The starting design is a 114-residue nanobody against an archaeal DUF296 domain-containing protein. All structures and binding outcomes here are computed, not measured.

Target sequence: MRVEKCKSKFNVFFIRLDPGEEVITTLEKIAVENDIRFGFIFGIGAVKNVEIGYYTGKRYVRNRLYEFFEVTSLIGNISMLKDKPFVHCHITLGKESGEIIGGHLFKAEISYTMEIMIIATEQPILERKYDEKTKLNILS

Starting nanobody: QVQLVESGGGLVQAGGSLRLSCAASGSDISTYIIGWYRQAPGKQRELVAAIYRSGIIKYADSVKGRFTLSRDNAKNTVYLQMNSLKPEDTAVYYCNVEDYPAYWGQGTQVTVSS

Predicted complex (target, then binder):
Amino acid sequence: MRVEKCKSKFNVFFIRLDPGEEVITTLEKIAVENDIRFGFIFGIGAVKNVEIGYYTGKRYVRNRLYEFFEVTSLIGNISMLKDKPFVHCHITLGKESGEIIGGHLFKAEISYTMEIMIIATEQPILERKYDEKTKLNILS
Amino acid sequence: QVQLVESGGGLVQAGGSLRLSCAASGSDISTYIIGWYRQAPGKQRELVAAIYRSGIIKYADSVKGRFTLSRDNAKNTVYLQMNSLKPEDTAVYYCNVEDYPAYWGQGTQVTVSS
């Protein structure tokens, strides 16, 4: 377990994404352009053409989903990976039936709108490093 | 599972150019952050350049203005154009999936003669 205390003030970004935009690439641009090295991401909205994943301990099983979904939660963070900002998000998706699915988010295209907040701070700076036990780049 | 194959290395005279390729199979390269690293004999592996999923590119200070990184999504390939090569650029060059999970290619040798 690792615990890091935040000792900095926060910058809060409010973001509205429009149809044709993509969640992960847009968050990446914002993180790089604003030098966000540590932050918390959350949002709600509507998406289509989604790719989510499930980690098996060795690899991701990827699922491409072509339906329209309600985004009931987008939760994630921004950290540093090999001196670069890294956007890591999980998503929960509501189907027309009301059934919920989700996983690690690789990409999602905005269908109608999406509203995202980033809570960013300059400290702490959390780096991801490769961990042999999990075979993932984990927060160190 | 994504697999990366580096190519384009070789022997070149100082001041010359090479173009390295990192071809991906198994997964869409645009959903990954792809980095080029190099390792000279007796030295640690160091970052050369990286392309983000958004297409934003970062370069190491030692290669800015000389190297150009690009991505061709239709060919599922990332290119490193290396111009104005110097003997100190001599190294094995590796491409890597930066985000999840970390993947290393086998590398391609670049040798710059004076």

Numbering is sequential along each chain, not by an antibody scheme. The binder's CDR2 lies against the target helix carrying Glu28, which forms a salt bridge with binder Arg53. CDR1 hydrogen-bonds to target Arg62, while Glu98 in CDR3 pairs with target Lys82 and Lys84. Each design modifies the parent sequence, the best one so far.

## Design 1: positions 54, 57 and 101

Alanine goes in place of Ser54, leucine in place of Ile57 and glycine in place of Pro101. Ser54 touches target Thr25 and Lys29 and hydrogen-bonds to Glu28; Ile57 has no steady contact, and Pro101 grazes target Lys135.

With these changes, predicted binding goes up, and all are carried forward. Ala54 keeps the backbone bond to target Glu28, suggesting the hydroxyl is dispensable. Leu57 and Gly101 only brush the target, while binder Asp28 gains a salt bridge to target Lys107.

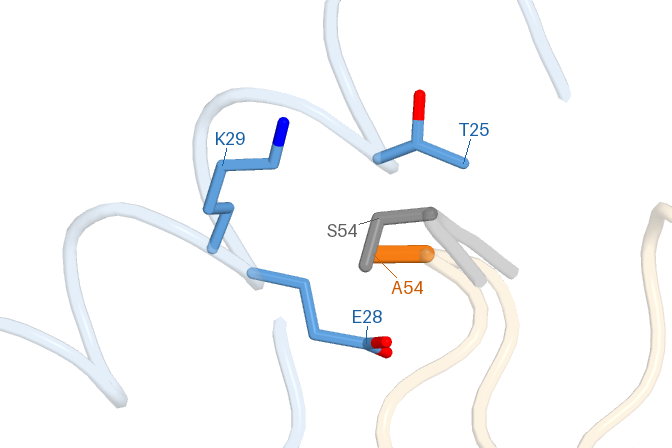
Alanine (orange) in place of Ser54 (gray), with target Thr25, Glu28 and Lys29 (blue). Throughout, dashed lines are the polar contacts of just the one model drawn; the text counts only contacts that most of the models share.

## Design 2: positions 53 and 58

CDR2 takes histidine in place of Arg53 and asparagine in place of Lys58. Arg53 reaches target Ile24, Glu28, Phe86 and the Val87 backbone; Lys58 pairs with target Asp83.

For this variant, predicted affinity falls relative to the parent sequence. His53 hydrogen-bonds to target Glu28 but misses Phe86 and Val87, and Asn58 bonds to the target's Lys82 backbone. Either lost salt bridge could contribute.

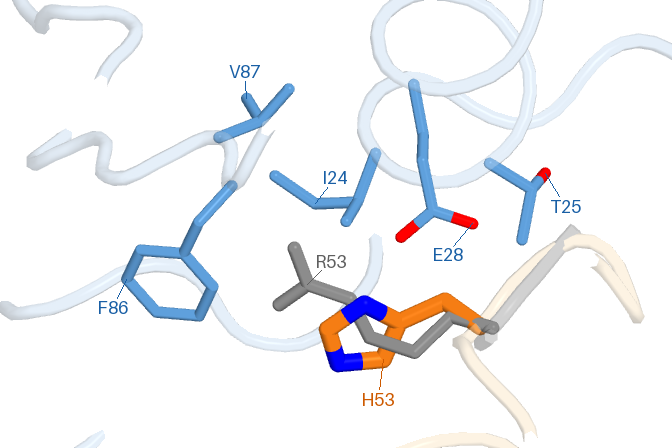
Histidine in place of Arg53, with target Ile24, Glu28, Phe86 and Val87.

## Design 3: positions 31 and 58

Leucine in place of Thr31, a hydrogen-bond partner of target Arg62, accompanies asparagine in place of Lys58, the partner of target Asp83.

The pair is expected to weaken the complex. Leu31 rests against target Lys107, which loses its bridge to binder Asp28, and the original polar links at both positions disappear. A nonpolar contact probably compensates poorly on this charged surface.

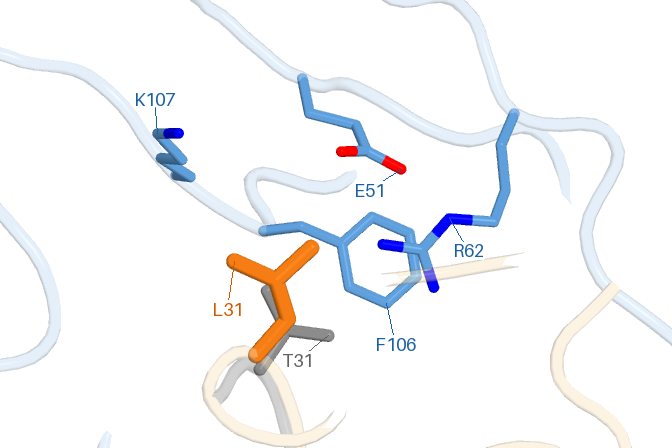
Leucine in place of Thr31, with target Arg62, Phe106 and Lys107.

## Design 4: positions 30 and 58

Aspartate goes in place of Ser30, which grazes target Lys107, and leucine in place of Lys58, which contacts target Asp83 and Lys84.

This mutant is predicted to bind more avidly and becomes the parent sequence. Asp30 forms a salt bridge with target Lys107, and binder Asp28 with target Arg64, despite nearby Glu51. Leu58 lies along target Lys82 and Lys84. Both adding negative charge and removing positive charge plausibly suit these basic patches.

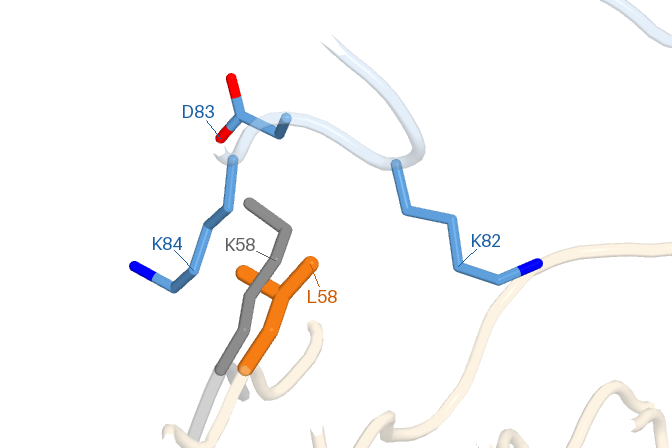
Leucine in place of Lys58, with target Lys82, Asp83 and Lys84.

## Design 5: positions 31 and 99

The changes are serine in place of Thr31 and glutamate in place of Asp99. Both old residues touch target Phe106 and engage Arg62, the aspartate through a salt bridge.

Together they are predicted to be highly detrimental to binding. Ser31 keeps its hydrogen bond but leaves target Phe106, and Glu99 shifts to target Phe86, giving up the bridge. Even with similar chemistry, side-chain size appears to matter here.

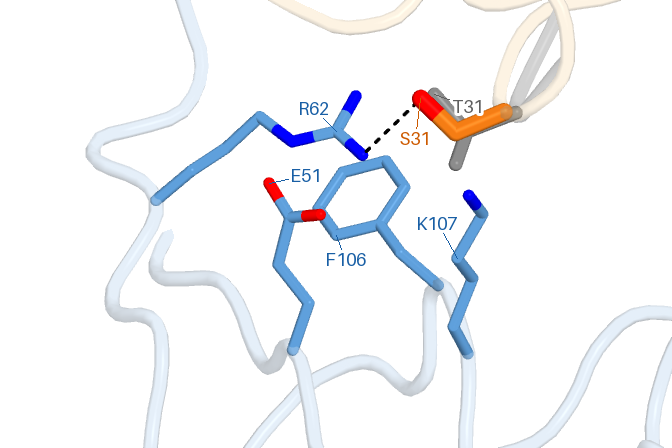
Serine in place of Thr31, with target Arg62, Phe106 and Lys107.

## Design 6: positions 27 and 31

CDR1 takes tyrosine in place of Ser27, which brushes target Arg62, and glutamine in place of Thr31, which contacts target Arg62, Phe106 and Lys107.

This variant is dropped: modelled binding is far worse. Neither new residue finds a steady contact, and binder Asp28 loses its salt bridges. The larger side chains may displace the loop.

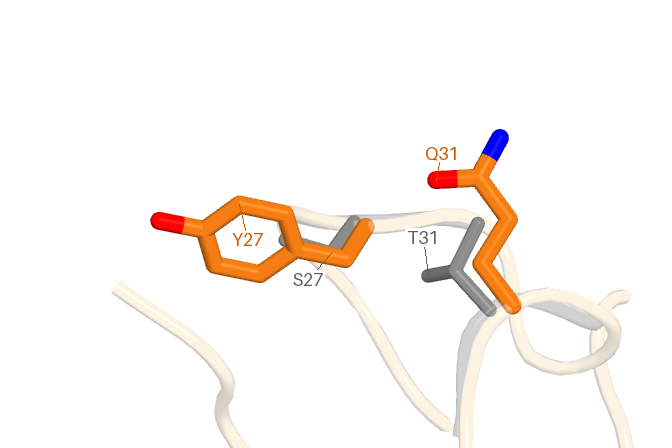
Glutamine in place of Thr31 and tyrosine in place of Ser27, with the old binder laid onto the new pose.

## Design 7: positions 34 and 100

Valine goes in place of Ile34, which has no steady target contact, and histidine in place of Tyr100, which sits among target Tyr60, His88, His104, Arg128 and Leu136.

If both are applied, predicted binding goes up, giving a new parent sequence. His100 occupies the same pocket and adds hydrogen bonds to target Tyr60 and the Asn137 backbone. These may explain the gain, though Val34, still off the interface, could act indirectly.

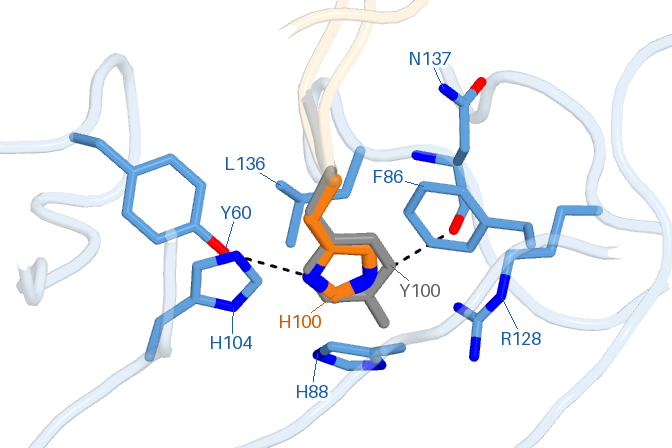
Histidine in place of Tyr100, with target Tyr60, His88, His104, Arg128 and Asn137.

## Design 8: positions 54 and 98

Asparagine goes in place of Ala54, which sits against the target helix, and glutamine in place of Glu98, which contacts target Leu81, Lys82 and Asn137.

For this variant, computed affinity falls. Asn54 loses the backbone bond to target Glu28; Gln98 still bonds to target Asn137 but cannot form a salt bridge with Lys82. Crowding at the helix or the missing charge could be responsible.

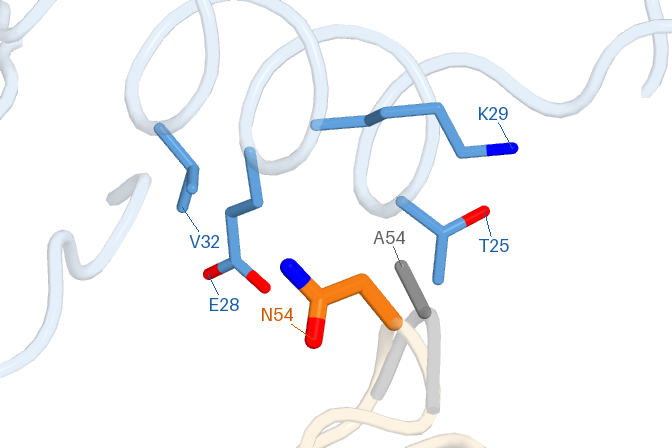
Asparagine in place of Ala54, with target Thr25, Glu28 and Lys29.

## Design 9: positions 32 and 52

This design has aspartate in place of Tyr32 and arginine in place of Tyr52. Tyr32 hydrogen-bonds to target Arg62, and Tyr52 to the target backbone at Leu81, Lys82 and Lys84.

The changes are expected to weaken the complex greatly, although Asp32 pairs with target Arg62 and Arg52 with target Glu28. The new salt bridges apparently cannot replace the tyrosines' fit, and binder Thr31 also loses its hydrogen bond.

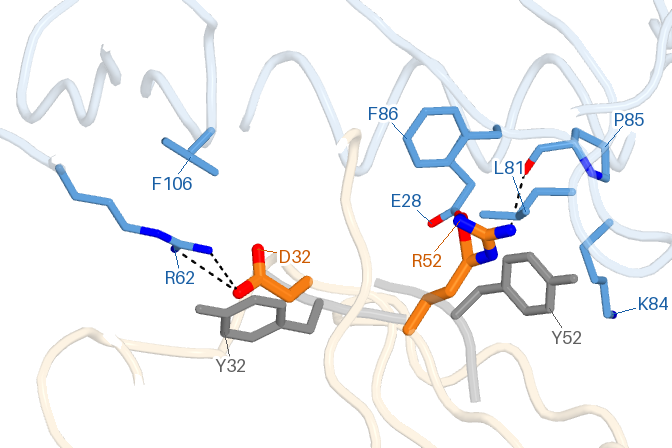
Arginine in place of Tyr52 and aspartate in place of Tyr32, with target Glu28, Arg62, Lys84 and Pro85.

## Design 10: positions 53 and 54

Methionine in place of Arg53 comes with histidine in place of Ala54. Both old residues engage target Glu28, with arginine extending to Ile24, Phe86 and Val87.

This mutant is predicted to bind far less avidly than the parent sequence. His54 adds a hydrogen bond to target Glu28, but Met53 loses the salt bridge and those further contacts. As in design 2, arginine's charge and reach seem hard to replace.

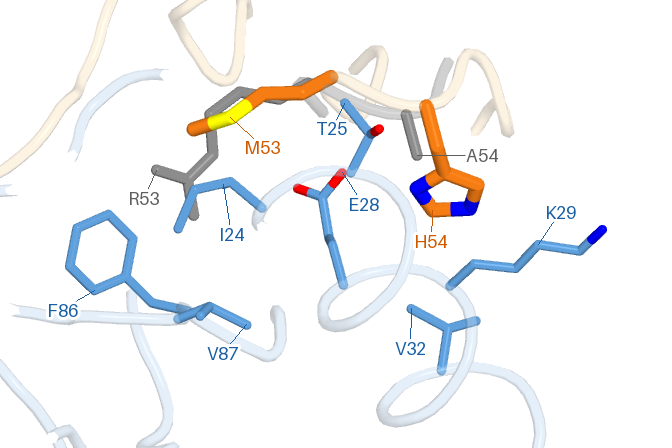
Methionine in place of Arg53 and histidine in place of Ala54, with target Ile24, Glu28, Phe86 and Val87.

## Design 11: positions 27 and 33

Glycine goes in place of both Ser27, which grazes target Arg62, and Ile33, which rests on target Lys82 and Phe86.

Applied to this binder, the pair is predicted to be very harmful to binding. The complex cannot be modelled reliably, so contacts offer no explanation. Lost hydrophobic bulk and a floppier CDR1 are possibilities.

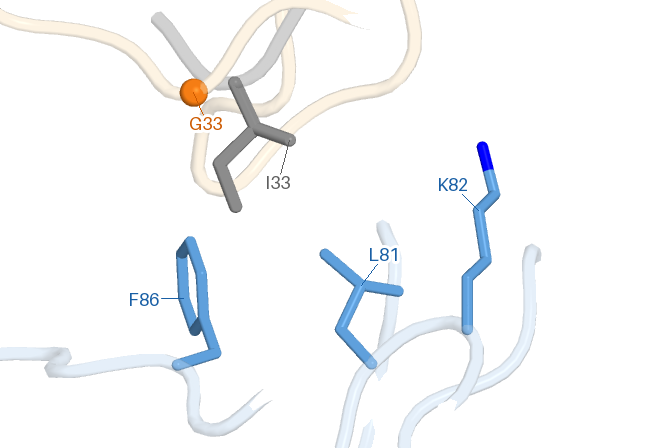
Glycine in place of Ile33, with target Leu81, Lys82 and Phe86.

## Design 12: positions 58 and 101

Lysine returns in place of Leu58, which lies along target Lys82 and Lys84, with methionine in place of Gly101, whose backbone bonds to target Asn137.

The variant is set aside, as predicted binding is worse. Binder Lys58 regains target Asp83, and Met101 trades the backbone bond for contacts around target Arg59 and Tyr60. Binder Ile33 and Ala50 both leave target Lys82, which may outweigh those gains.

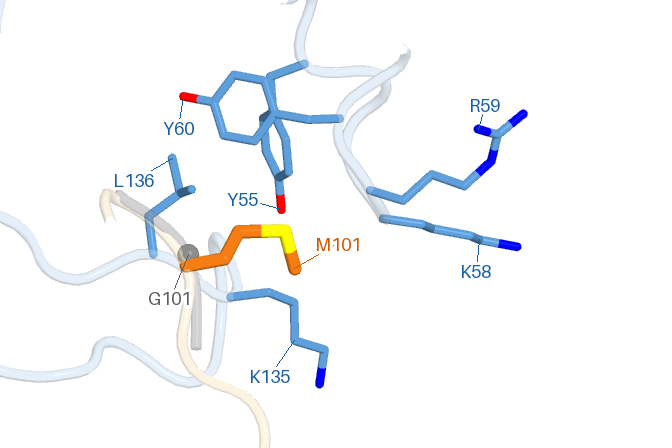
Methionine in place of Gly101, with the target's Tyr55, Lys58, Arg59 and Tyr60.

## Design 13: positions 56 and 100

Tyrosine goes in place of Ile56, which touches target Val32 and Lys84, and methionine in place of His100, which hydrogen-bonds to target Tyr60, Arg128 and Asn137.

With these changes, predicted binding goes up, and both join the parent sequence. Tyr56 extends onto target Glu28 and Lys29. Met100 gives up the side-chain hydrogen bonds but keeps the backbone bond to target Asn137 and reaches Phe86. Filling this pocket may matter more than polar pairing, although Tyr56 could account for the gain.

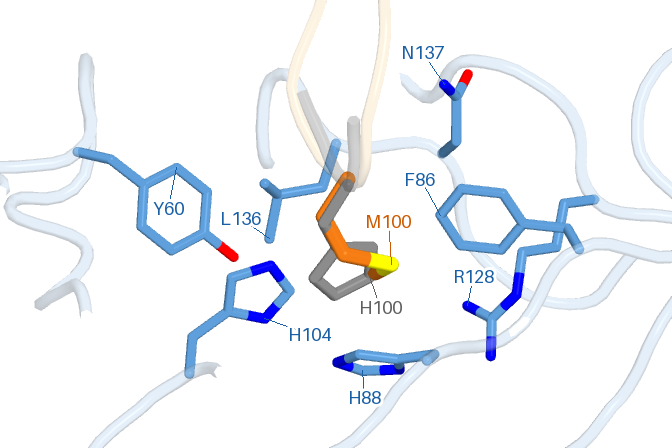
Methionine in place of His100, with target Tyr60, Phe86, His88, His104 and Leu136.

## Design 14: positions 56, 58 and 101

The changes are valine in place of Tyr56, lysine in place of Leu58 and glutamate in place of Gly101. Tyr56 covers the target helix, Leu58 touches target Lys82 and Asp83, and Gly101 makes only glancing contacts.

Predicted affinity falls relative to the parent sequence. Val56 no longer reaches target Glu28 or Lys29, while Lys58 bridges to target Asp83 and Glu101 meets target Tyr60. Reduced helix coverage, or positive charge beside the target's lysines, may be the cost.

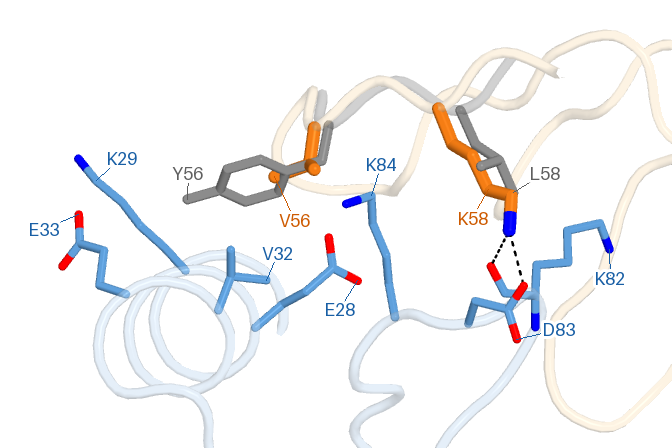
Valine in place of Tyr56 and lysine in place of Leu58, with target Glu28, Val32, Lys82 and Asp83.

## Design 15: positions 32 and 58

Aspartate goes in place of Tyr32, which leans on and hydrogen-bonds to target Arg62, and tryptophan in place of Leu58, which touches target Lys82 and Asp83.

The pair is expected to weaken the complex sharply. Trp58 finds no steady contact. Asp32 again pairs with target Arg62 while binder Thr31 loses its bond there, and binder Asp28 parts from target Lys107. Aspartate at this position may disrupt the CDR1 network.

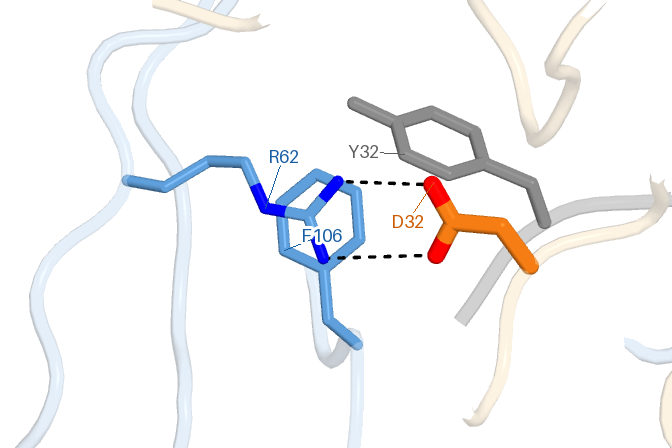
Aspartate in place of Tyr32, with target Arg62 and Phe106.

## What the predictions favor

Design 13 is the best overall, combining its changes with those of designs 1, 4 and 7. It is predicted to bind far better than the start, through a confidently modelled interface.

Final sequence: QVQLVESGGGLVQAGGSLRLSCAASGSDIDTYIVGWYRQAPGKQRELVAAIYRAGYLLYADSVKGRFTLSRDNAKNTVYLQMNSLKPEDTAVYYCNVEDMGAYWGQGTQVTVSS

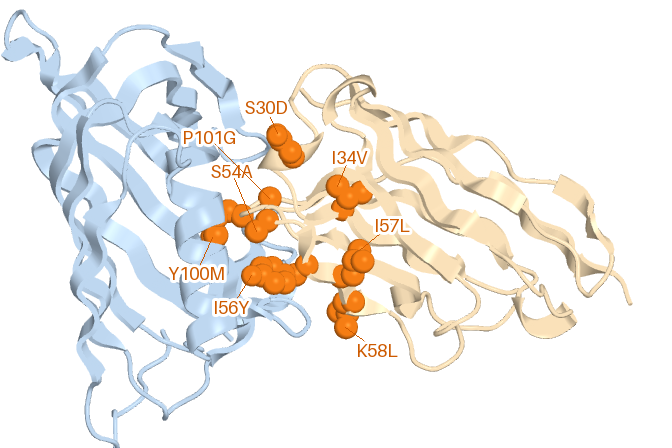
The final complex, with the target pale blue, the binder pale orange and side chains that differ from the start as orange spheres.

Because changes always come in groups, preferences at single positions are inferences. Against the target helix, the predictions favor the binder's long, charged Arg53, a small residue at 54 and a broad aromatic at 56. Around target Lys82, they favor binder Tyr52 for its bonds to the target backbone, acidic Glu98, and aliphatic Ile33 and Leu58. The target's basic patch of Arg62, Arg64 and Lys107 suits binder aspartates at 28 and 30, alongside Thr31 and Tyr32. CDR3 does best with Asp99, a pocket-filling methionine at 100 and glycine at 101.

The predictions argue against replacing binder Thr31, Tyr52 or Arg53, and against aspartate at 32, glycines at 27 and 33 together, and lysine, asparagine or tryptophan at 58. A new salt bridge is a poor reason to give up a side chain that already fits.